Designing a minibinder against a Stage 0 sporulation protein A homolog

The target is a Stage 0 sporulation protein A homolog from Bacillota.

Target sequence: MDQKLLVVEDDRRLQEIISDYFESKGWQVRVTDDGEEVLEKIQTNSYQLILLDVMLPGENGFTICRKIREISDVPVIFITARVQEEDELNGYAMGADDYVTKPFSLPVLYAKVTALIGRMHGSSAGRRIRAGDIEVDVRTHEVWSGEERCELPPKEYELLLFFLENPKRIFSREQLLIRFWGYDFDGNERVVDNHIKKLRKLLGKSGSMIRTIRKSGYRMEVIP

Starting binder sequence: MDDEIILKILERLQEILAELMKYLMKRNGPDSEEIFDYLVIMYQEVEEMKRIVRRRMRRRRRRR

Folding the sequences together gives this model.
Amino acid sequence: MDQKLLVVEDDRRLQEIISDYFESKGWQVRVTDDGEEVLEKIQTNSYQLILLDVMLPGENGFTICRKIREISDVPVIFITARVQEEDELNGYAMGADDYVTKPFSLPVLYAKVTALIGRMHGSSAGRRIRAGDIEVDVRTHEVWSGEERCELPPKEYELLLFFLENPKRIFSREQLLIRFWGYDFDGNERVVDNHIKKLRKLLGKSGSMIRTIRKSGYRMEVIP
Amino acid sequence: MDDEIILKILERLQEILAELMKYLMKRNGPDSEEIFDYLVIMYQEVEEMKRIVRRRMRRRRRRR
């Protein structure tokens, strides 16, 4: 099996750490910090997957991904800093197969890469996450509540996925604010409440699984 | 000014973290050292701190 990875990242030290990790797992890794080089490299080499940093100097990763899709269906995983910056550009993320937010662990990143490749070349359980009546297909971003398909805006989708990955943990409004809006967000913590309210509404009956814990924050409680 | 000093110190911290990560990778491989995973996370958090400081510096320049 030919395991060749292209890493598009402008932080040279992070490039090296990712490269060394994947090479230790038997991958061939190529790196670039230049979005213009990506298209040329894809035309001259067969990559199994591309790791693409959204925040590159010059051209952003969403634009690069759109250009890649004009010439290739090679799997792409975005590496993003925080979810809030993706709100403005999420309409352009149609071309990516998955994403990972910083800070990420290398074992988790590796698992996402291998799971995606497994789905492309063979059967795995896919990246379907189930909790009570909620089902999420991480590859397609499709969400169901019972038999009904839910159309989640990007922020609500990311909040749902975060809660699904962290069941029974309490997250304060401040923790959620920092995580999804960033450290320098000027707004009121009520923005968290507004988005949770919207998420609950979009999930219908299953929205009750996202619980308000008085004076503490929010927690996902899966109904058996 | 103070933000420029903070950025310099954060850059030095990242260099130290990266150097230690490289050392551990060569000696034991990534899966044999629990602290390696922490170092990778720490490196990225410092990068986020740098982003915050840079954004704050830009806001001060643009504020009236």

Every structure here is a computer model, and every effect on binding is predicted from those models rather than measured.

Which word fits the predicted binding when the binder's Ala18 is changed to Phe: stronger or weaker? Stronger, by a wide margin. Alanine, on the binder's first helix, reaches only the target's Arg13. The phenyl ring lies against Arg13, Glu16 and Ile17, and probably helps by covering more of that target helix, including the nonpolar stems of its charged residues. This variant becomes the baseline, the design that further substitutions build on.

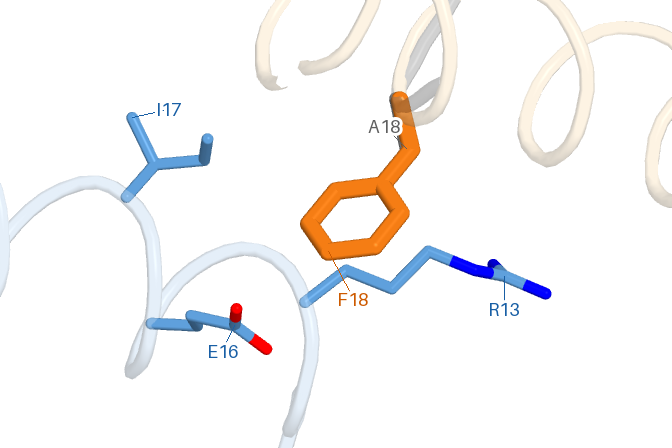
Ala18 to Phe, with the old binder laid onto the new pose, the old side chain gray, the new one orange and the target's Arg13, Glu16 and Ile17 blue. Here and below, any dashes link polar atoms that lie close in one sampled model; the text goes by what most predictions agree on, which may be fewer bonds.

Does Glu45 to Arg, on the binder's second helix, hurt or help predicted binding? It helps. Both side chains rest against the target's Pro103, so the immediate contacts do not explain the gain. A positive charge may be more welcome near the target's Asp184, with which Arg45 pairs in a later model. Arg45 joins the baseline.

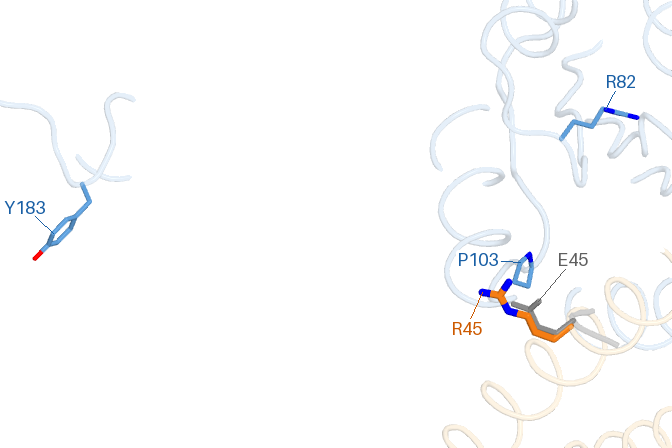
Glu45 to Arg, with the target's Arg82, Pro103 and Tyr183.

What do Asp37 to Phe and Arg45 to Leu together do to predicted affinity? They reduce it. The binder's Asp37 touches the target's Pro107, while Phe37 also reaches Tyr21 and Leu106. Leu45 keeps the contact with the target's Pro103. Extra nonpolar contact evidently guarantees nothing, although with both charges removed at once we cannot assign the blame. Neither substitution is kept.

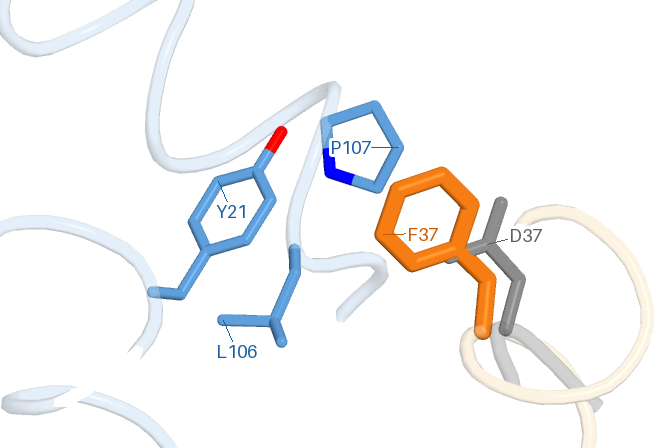
Asp37 to Phe, with the target's Tyr21, Leu106 and Pro107.

Is modelled binding worse or better with Tyr43 to Leu? Far worse. The tyrosine, on the binder's second helix, hydrogen bonds to the target's Asp11 and lies against both Asp11 and Arg13. Leucine has neither the ring nor the hydroxyl, which may be why the variant finds no reliable placement on the target. Tyr43 stays.

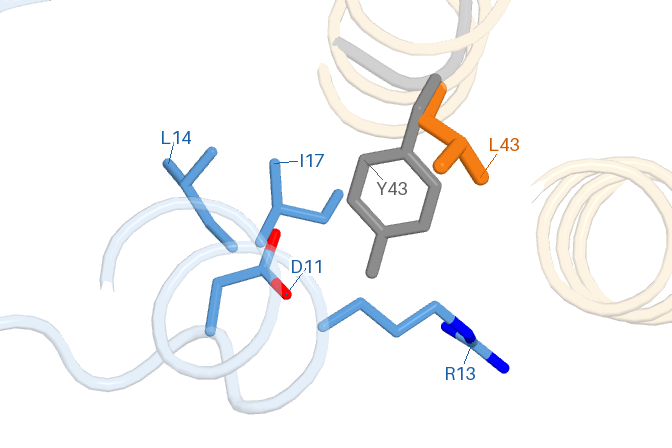
Tyr43 to Leu, with the target's Asp11, Arg13, Leu14 and Ile17.

Would Gln14 to Leu and Val40 to Leu, made together, be worth keeping? Yes, predicted binding improves. Binder position 14 only grazes the target's Arg13 before and after, and position 40 stays against the target's Leu106. Nearby, the binder's Asp37 trades the target's Pro107 for Arg179, and its Ile41 trades Phe104 for Gly182. The longer Leu40 may fill its nonpolar site better, but neither substitution is tested alone, so the credit belongs to the pair. Both enter the baseline.

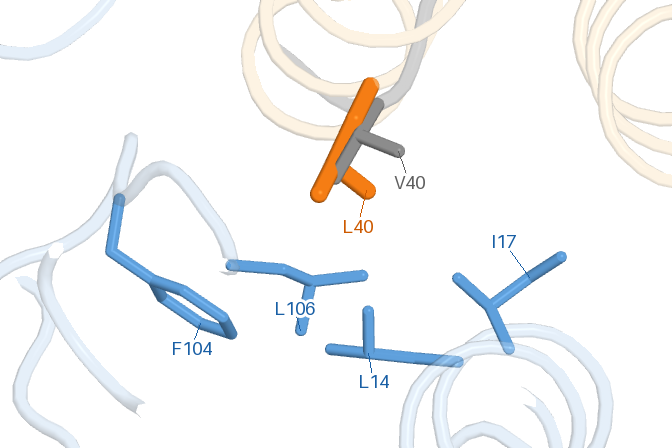
Val40 to Leu, with the old binder laid onto the new pose and the target's Leu14, Ile17, Phe104 and Leu106 drawn.

With Asp37 to Glu and Arg51 to Trp, should we expect stronger or weaker binding? Weaker, the model says. The binder's Asp37 had a salt bridge to the target's Arg179, whereas Glu37 hydrogen bonds to the backbone of Leu106. Trp51 meets the target's Met55 and removes a positive charge that sat near Lys102. That sounds useful, but the binder's Tyr38 also loses its hydrogen bond to the target's Glu174. The new contacts apparently fail to repay the lost ones, and the pair is dropped.

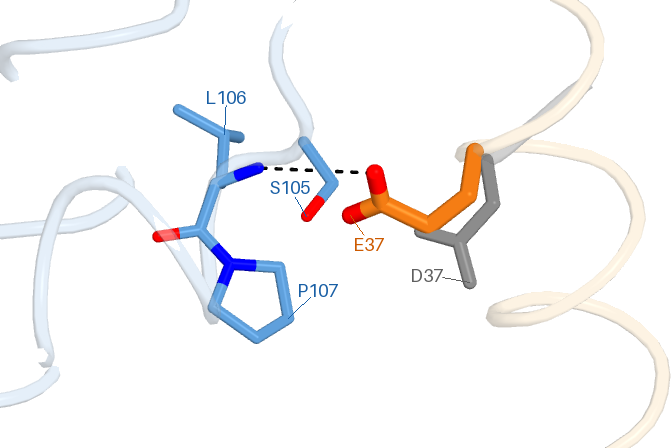
Asp37 to Glu, with the old binder laid onto the new pose and the target's Ser105, Leu106 and Pro107 drawn.

Does Glu11 to Asp hurt or help in the model? Neither, to any clear degree. Both acids, on the binder's first helix, form a salt bridge with the target's Arg13, so this pairing seems to tolerate a shorter side chain. The baseline keeps Glu11.

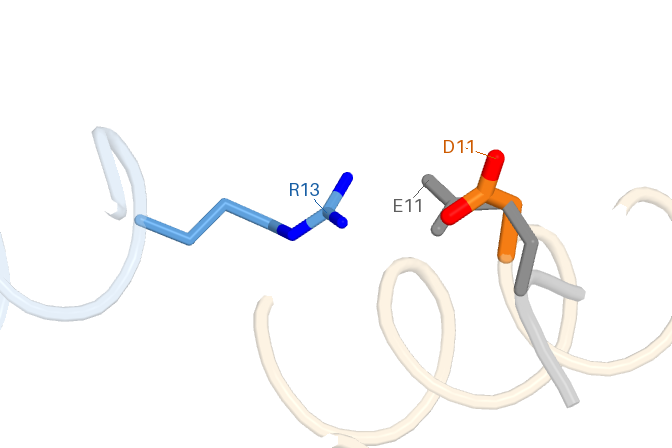
Glu11 to Asp, with the target's Arg13.

What does Met42 to Ile do to computed affinity? It leaves it about the same. The binder's methionine leans on the target's Tyr183, while the shorter, branched isoleucine makes no lasting contact. That particular touch probably contributes little. With nothing gained, Met42 remains.

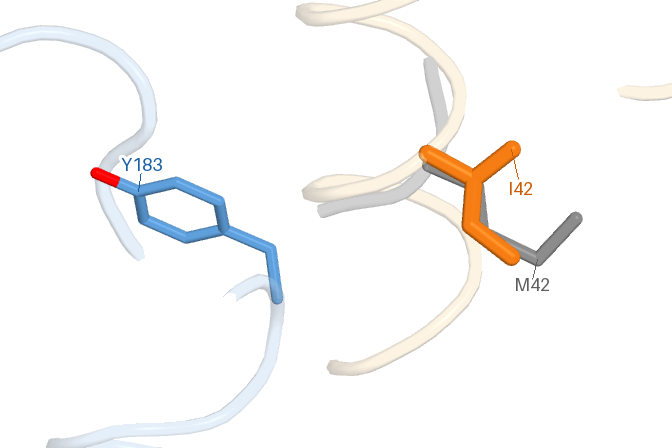
Met42 to Ile, with the target's Tyr183.

Is predicted binding worse or better with Leu20 to Met? It is essentially unchanged. Neither residue at this position on the binder's first helix holds a contact with the target, and one nonpolar side chain seems to serve as well as the other. Leu20 is retained.

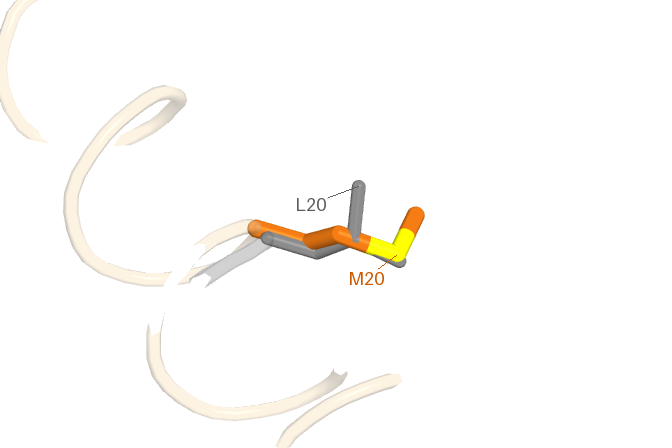
Leu20 to Met, with no target residue close enough to be drawn.

Would Asp37 to Glu be worth adopting by itself? No, predicted binding declines. The binder's residue 37 again gives up its salt bridge to the target's Arg179, this time settling against Pro107, and the binder's Ile41 loses the target's Gly182. The charge is the same, so the extra methylene probably fits this spot poorly. Glu37 therefore carries a cost even without Trp51, and Asp37 stays.

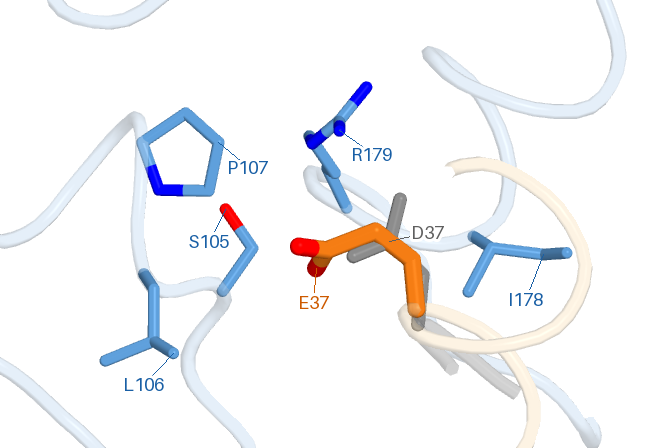
Asp37 to Glu, with the target's Ser105, Leu106, Pro107, Ile178 and Arg179.

Stronger or weaker: which describes the modelled binding with Met21 to Ile? Neither, as the two are about equal. Either side chain gives the target's Ile17 a nonpolar partner. Elsewhere, the binder's Glu33 gains a hydrogen bond to the target's Tyr21, while its Asp37 loses the salt bridge to Arg179. These shifts may offset each other, and they warn us against treating that bridge as indispensable. Met21 is kept.

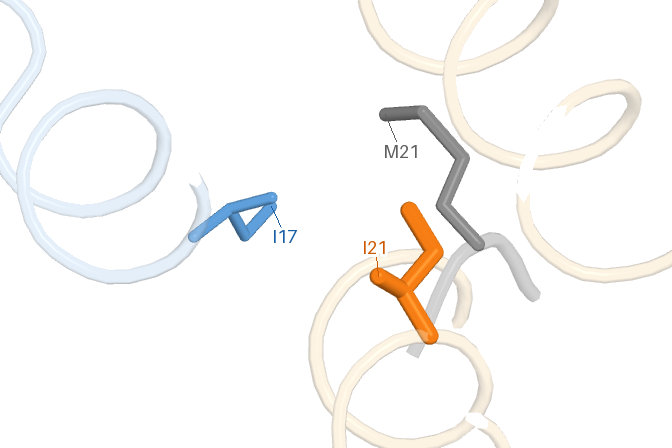
Met21 to Ile, with the target's Ile17.

Does Leu40 to Lys hurt or help predicted binding? It hurts greatly, and the model no longer settles on a trustworthy complex. The binder's leucine sits against the target's Leu106, in a nonpolar patch that accommodated valine too. Lysine would bring a charge into that patch, likely with a steep cost for shedding its water. Leu40 stays in the baseline.

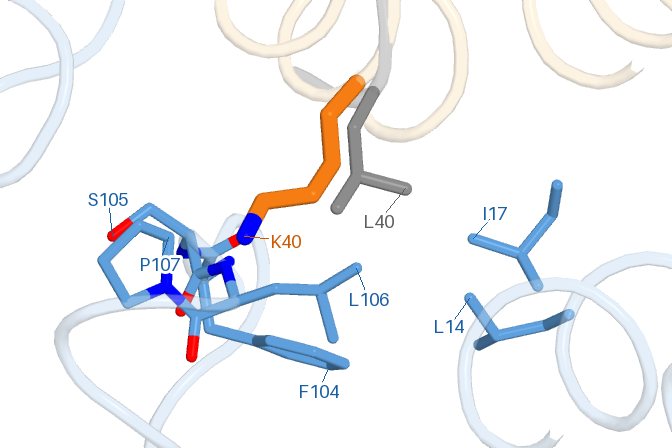
Leu40 to Lys, with the variant laid onto the earlier design's pose and the target's Leu14, Ile17, Phe104, Ser105, Leu106 and Pro107 drawn.

And what does Arg51 to Lys do to expected affinity? It leaves it roughly where it was. Both binder residues put a positive charge near the target's Lys102, so any repulsion presumably persists. The baseline retains Arg51.

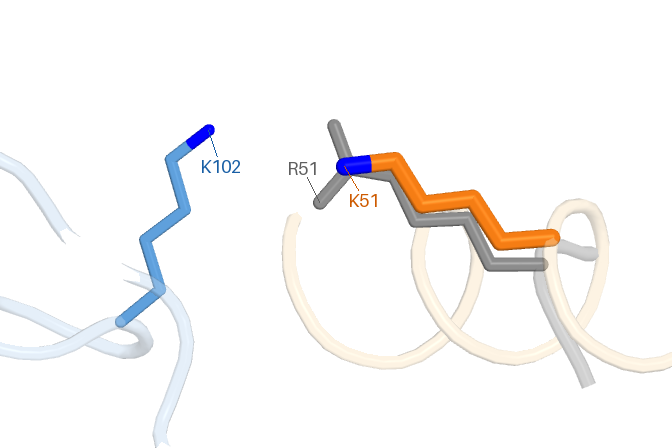
Arg51 to Lys, with the target's Lys102.

Is computed binding worse or better with Phe18 to Val? Much worse. Valine keeps the contact with the target's Arg13 but, like the original alanine, misses Glu16 and Ile17. The binder's Lys22 also loses its salt bridge to the target's Asp20. Taken together, the three residues tried here suggest that being nonpolar is insufficient and that the site rewards the ring's reach. Phe18 remains.

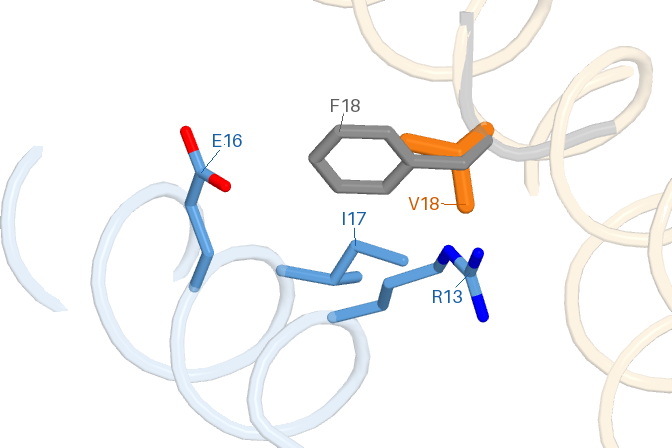
Phe18 to Val, with the target's Arg13, Glu16 and Ile17.

If Gln44 to Phe were adopted, would it be worth keeping? No, modelled binding falls. The binder's glutamine lies along the target's Pro103 and Phe104 and hydrogen bonds to the backbone of Phe104. Phenylalanine touches both and adds Leu14 and Lys102, but it cannot make that bond. Covering a backbone polar group without offering it a partner may cost more than the packing earns. Gln44 stays.

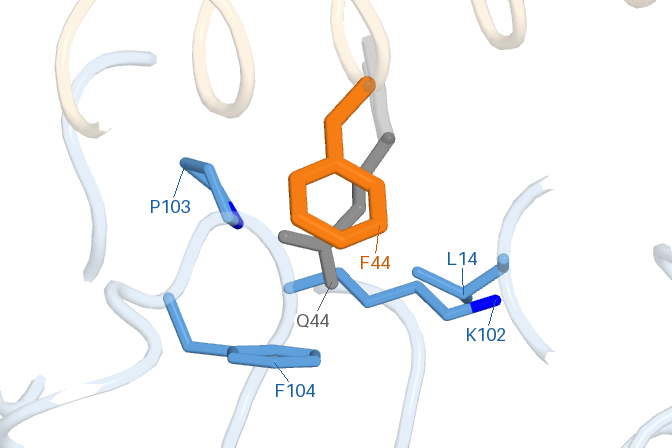
Gln44 to Phe, with the target's Leu14, Lys102, Pro103 and Phe104.

Is the Tyr43 to Asp variant predicted to bind more strongly or more weakly? Far more weakly. The hydrogen bond to the target's Asp11 and the packing on Asp11 and Arg13 disappear, and the binder now presents a negative charge to Asp11. Repulsion may add to the damage, but uncharged leucine also fared very badly, so losing the tyrosine is the likely common cause. The substitution is discarded.

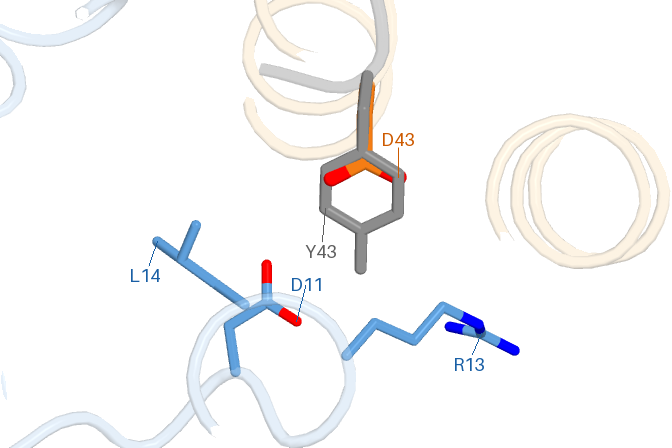
Tyr43 to Asp, with the target's Asp11, Arg13 and Leu14.

Do Glu11 to Gln and Tyr43 to Lys together hurt or help predicted binding? They hurt severely, leaving no dependable model of the complex. Glutamine removes the binder charge that paired with the target's Arg13. Lysine might seem a natural partner for the target's Asp11, but it lacks tyrosine's flat ring. The result fits the other losses at binder position 43, although we cannot separate the two substitutions. Neither is carried forward.

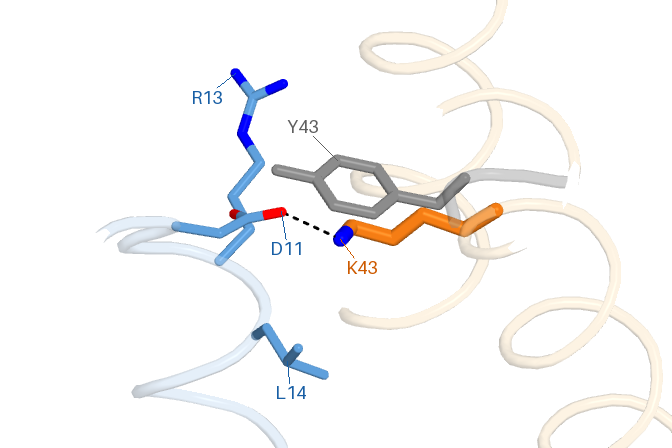
Tyr43 to Lys, with the target's Asp11, Arg13 and Leu14.

The best design overall carries Gln14 to Leu, Ala18 to Phe, Val40 to Leu and Glu45 to Arg. It is predicted to bind far better than the starting binder, and its interface is modelled with confidence.

Final binder sequence: MDDEIILKILERLLEILFELMKYLMKRNGPDSEEIFDYLLIMYQRVEEMKRIVRRRMRRRRRRR

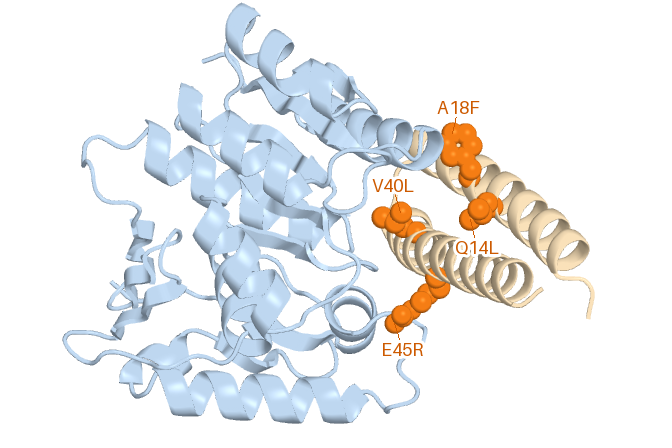
The whole final complex, with the target pale blue, the binder pale orange and the side chains that differ from the start as orange spheres.

So what does this target want from a binder? The predictions favor a large ring at binder position 18, where phenylalanine spans the target's Arg13, Glu16 and Ile17, and a tyrosine at 43 that both packs and hydrogen bonds at the target's Asp11. They favor a nonpolar residue at 40 against the target's Leu106, with leucine preferred when introduced alongside the binder's Leu14. They also favor glutamine at 44 for the backbone of the target's Phe104, aspartate over glutamate at 37 near the target's Arg179, and arginine over glutamate at 45 beside the target's Pro103 and Asp184.

Conservative substitutions at binder positions 11, 20, 21, 42 and 51 make little predicted difference. The changes to avoid, on these predictions, are shrinking the side chain at 18, replacing the tyrosine at 43, putting lysine into the nonpolar site at 40, and trading the hydrogen bond at 44 for bulk.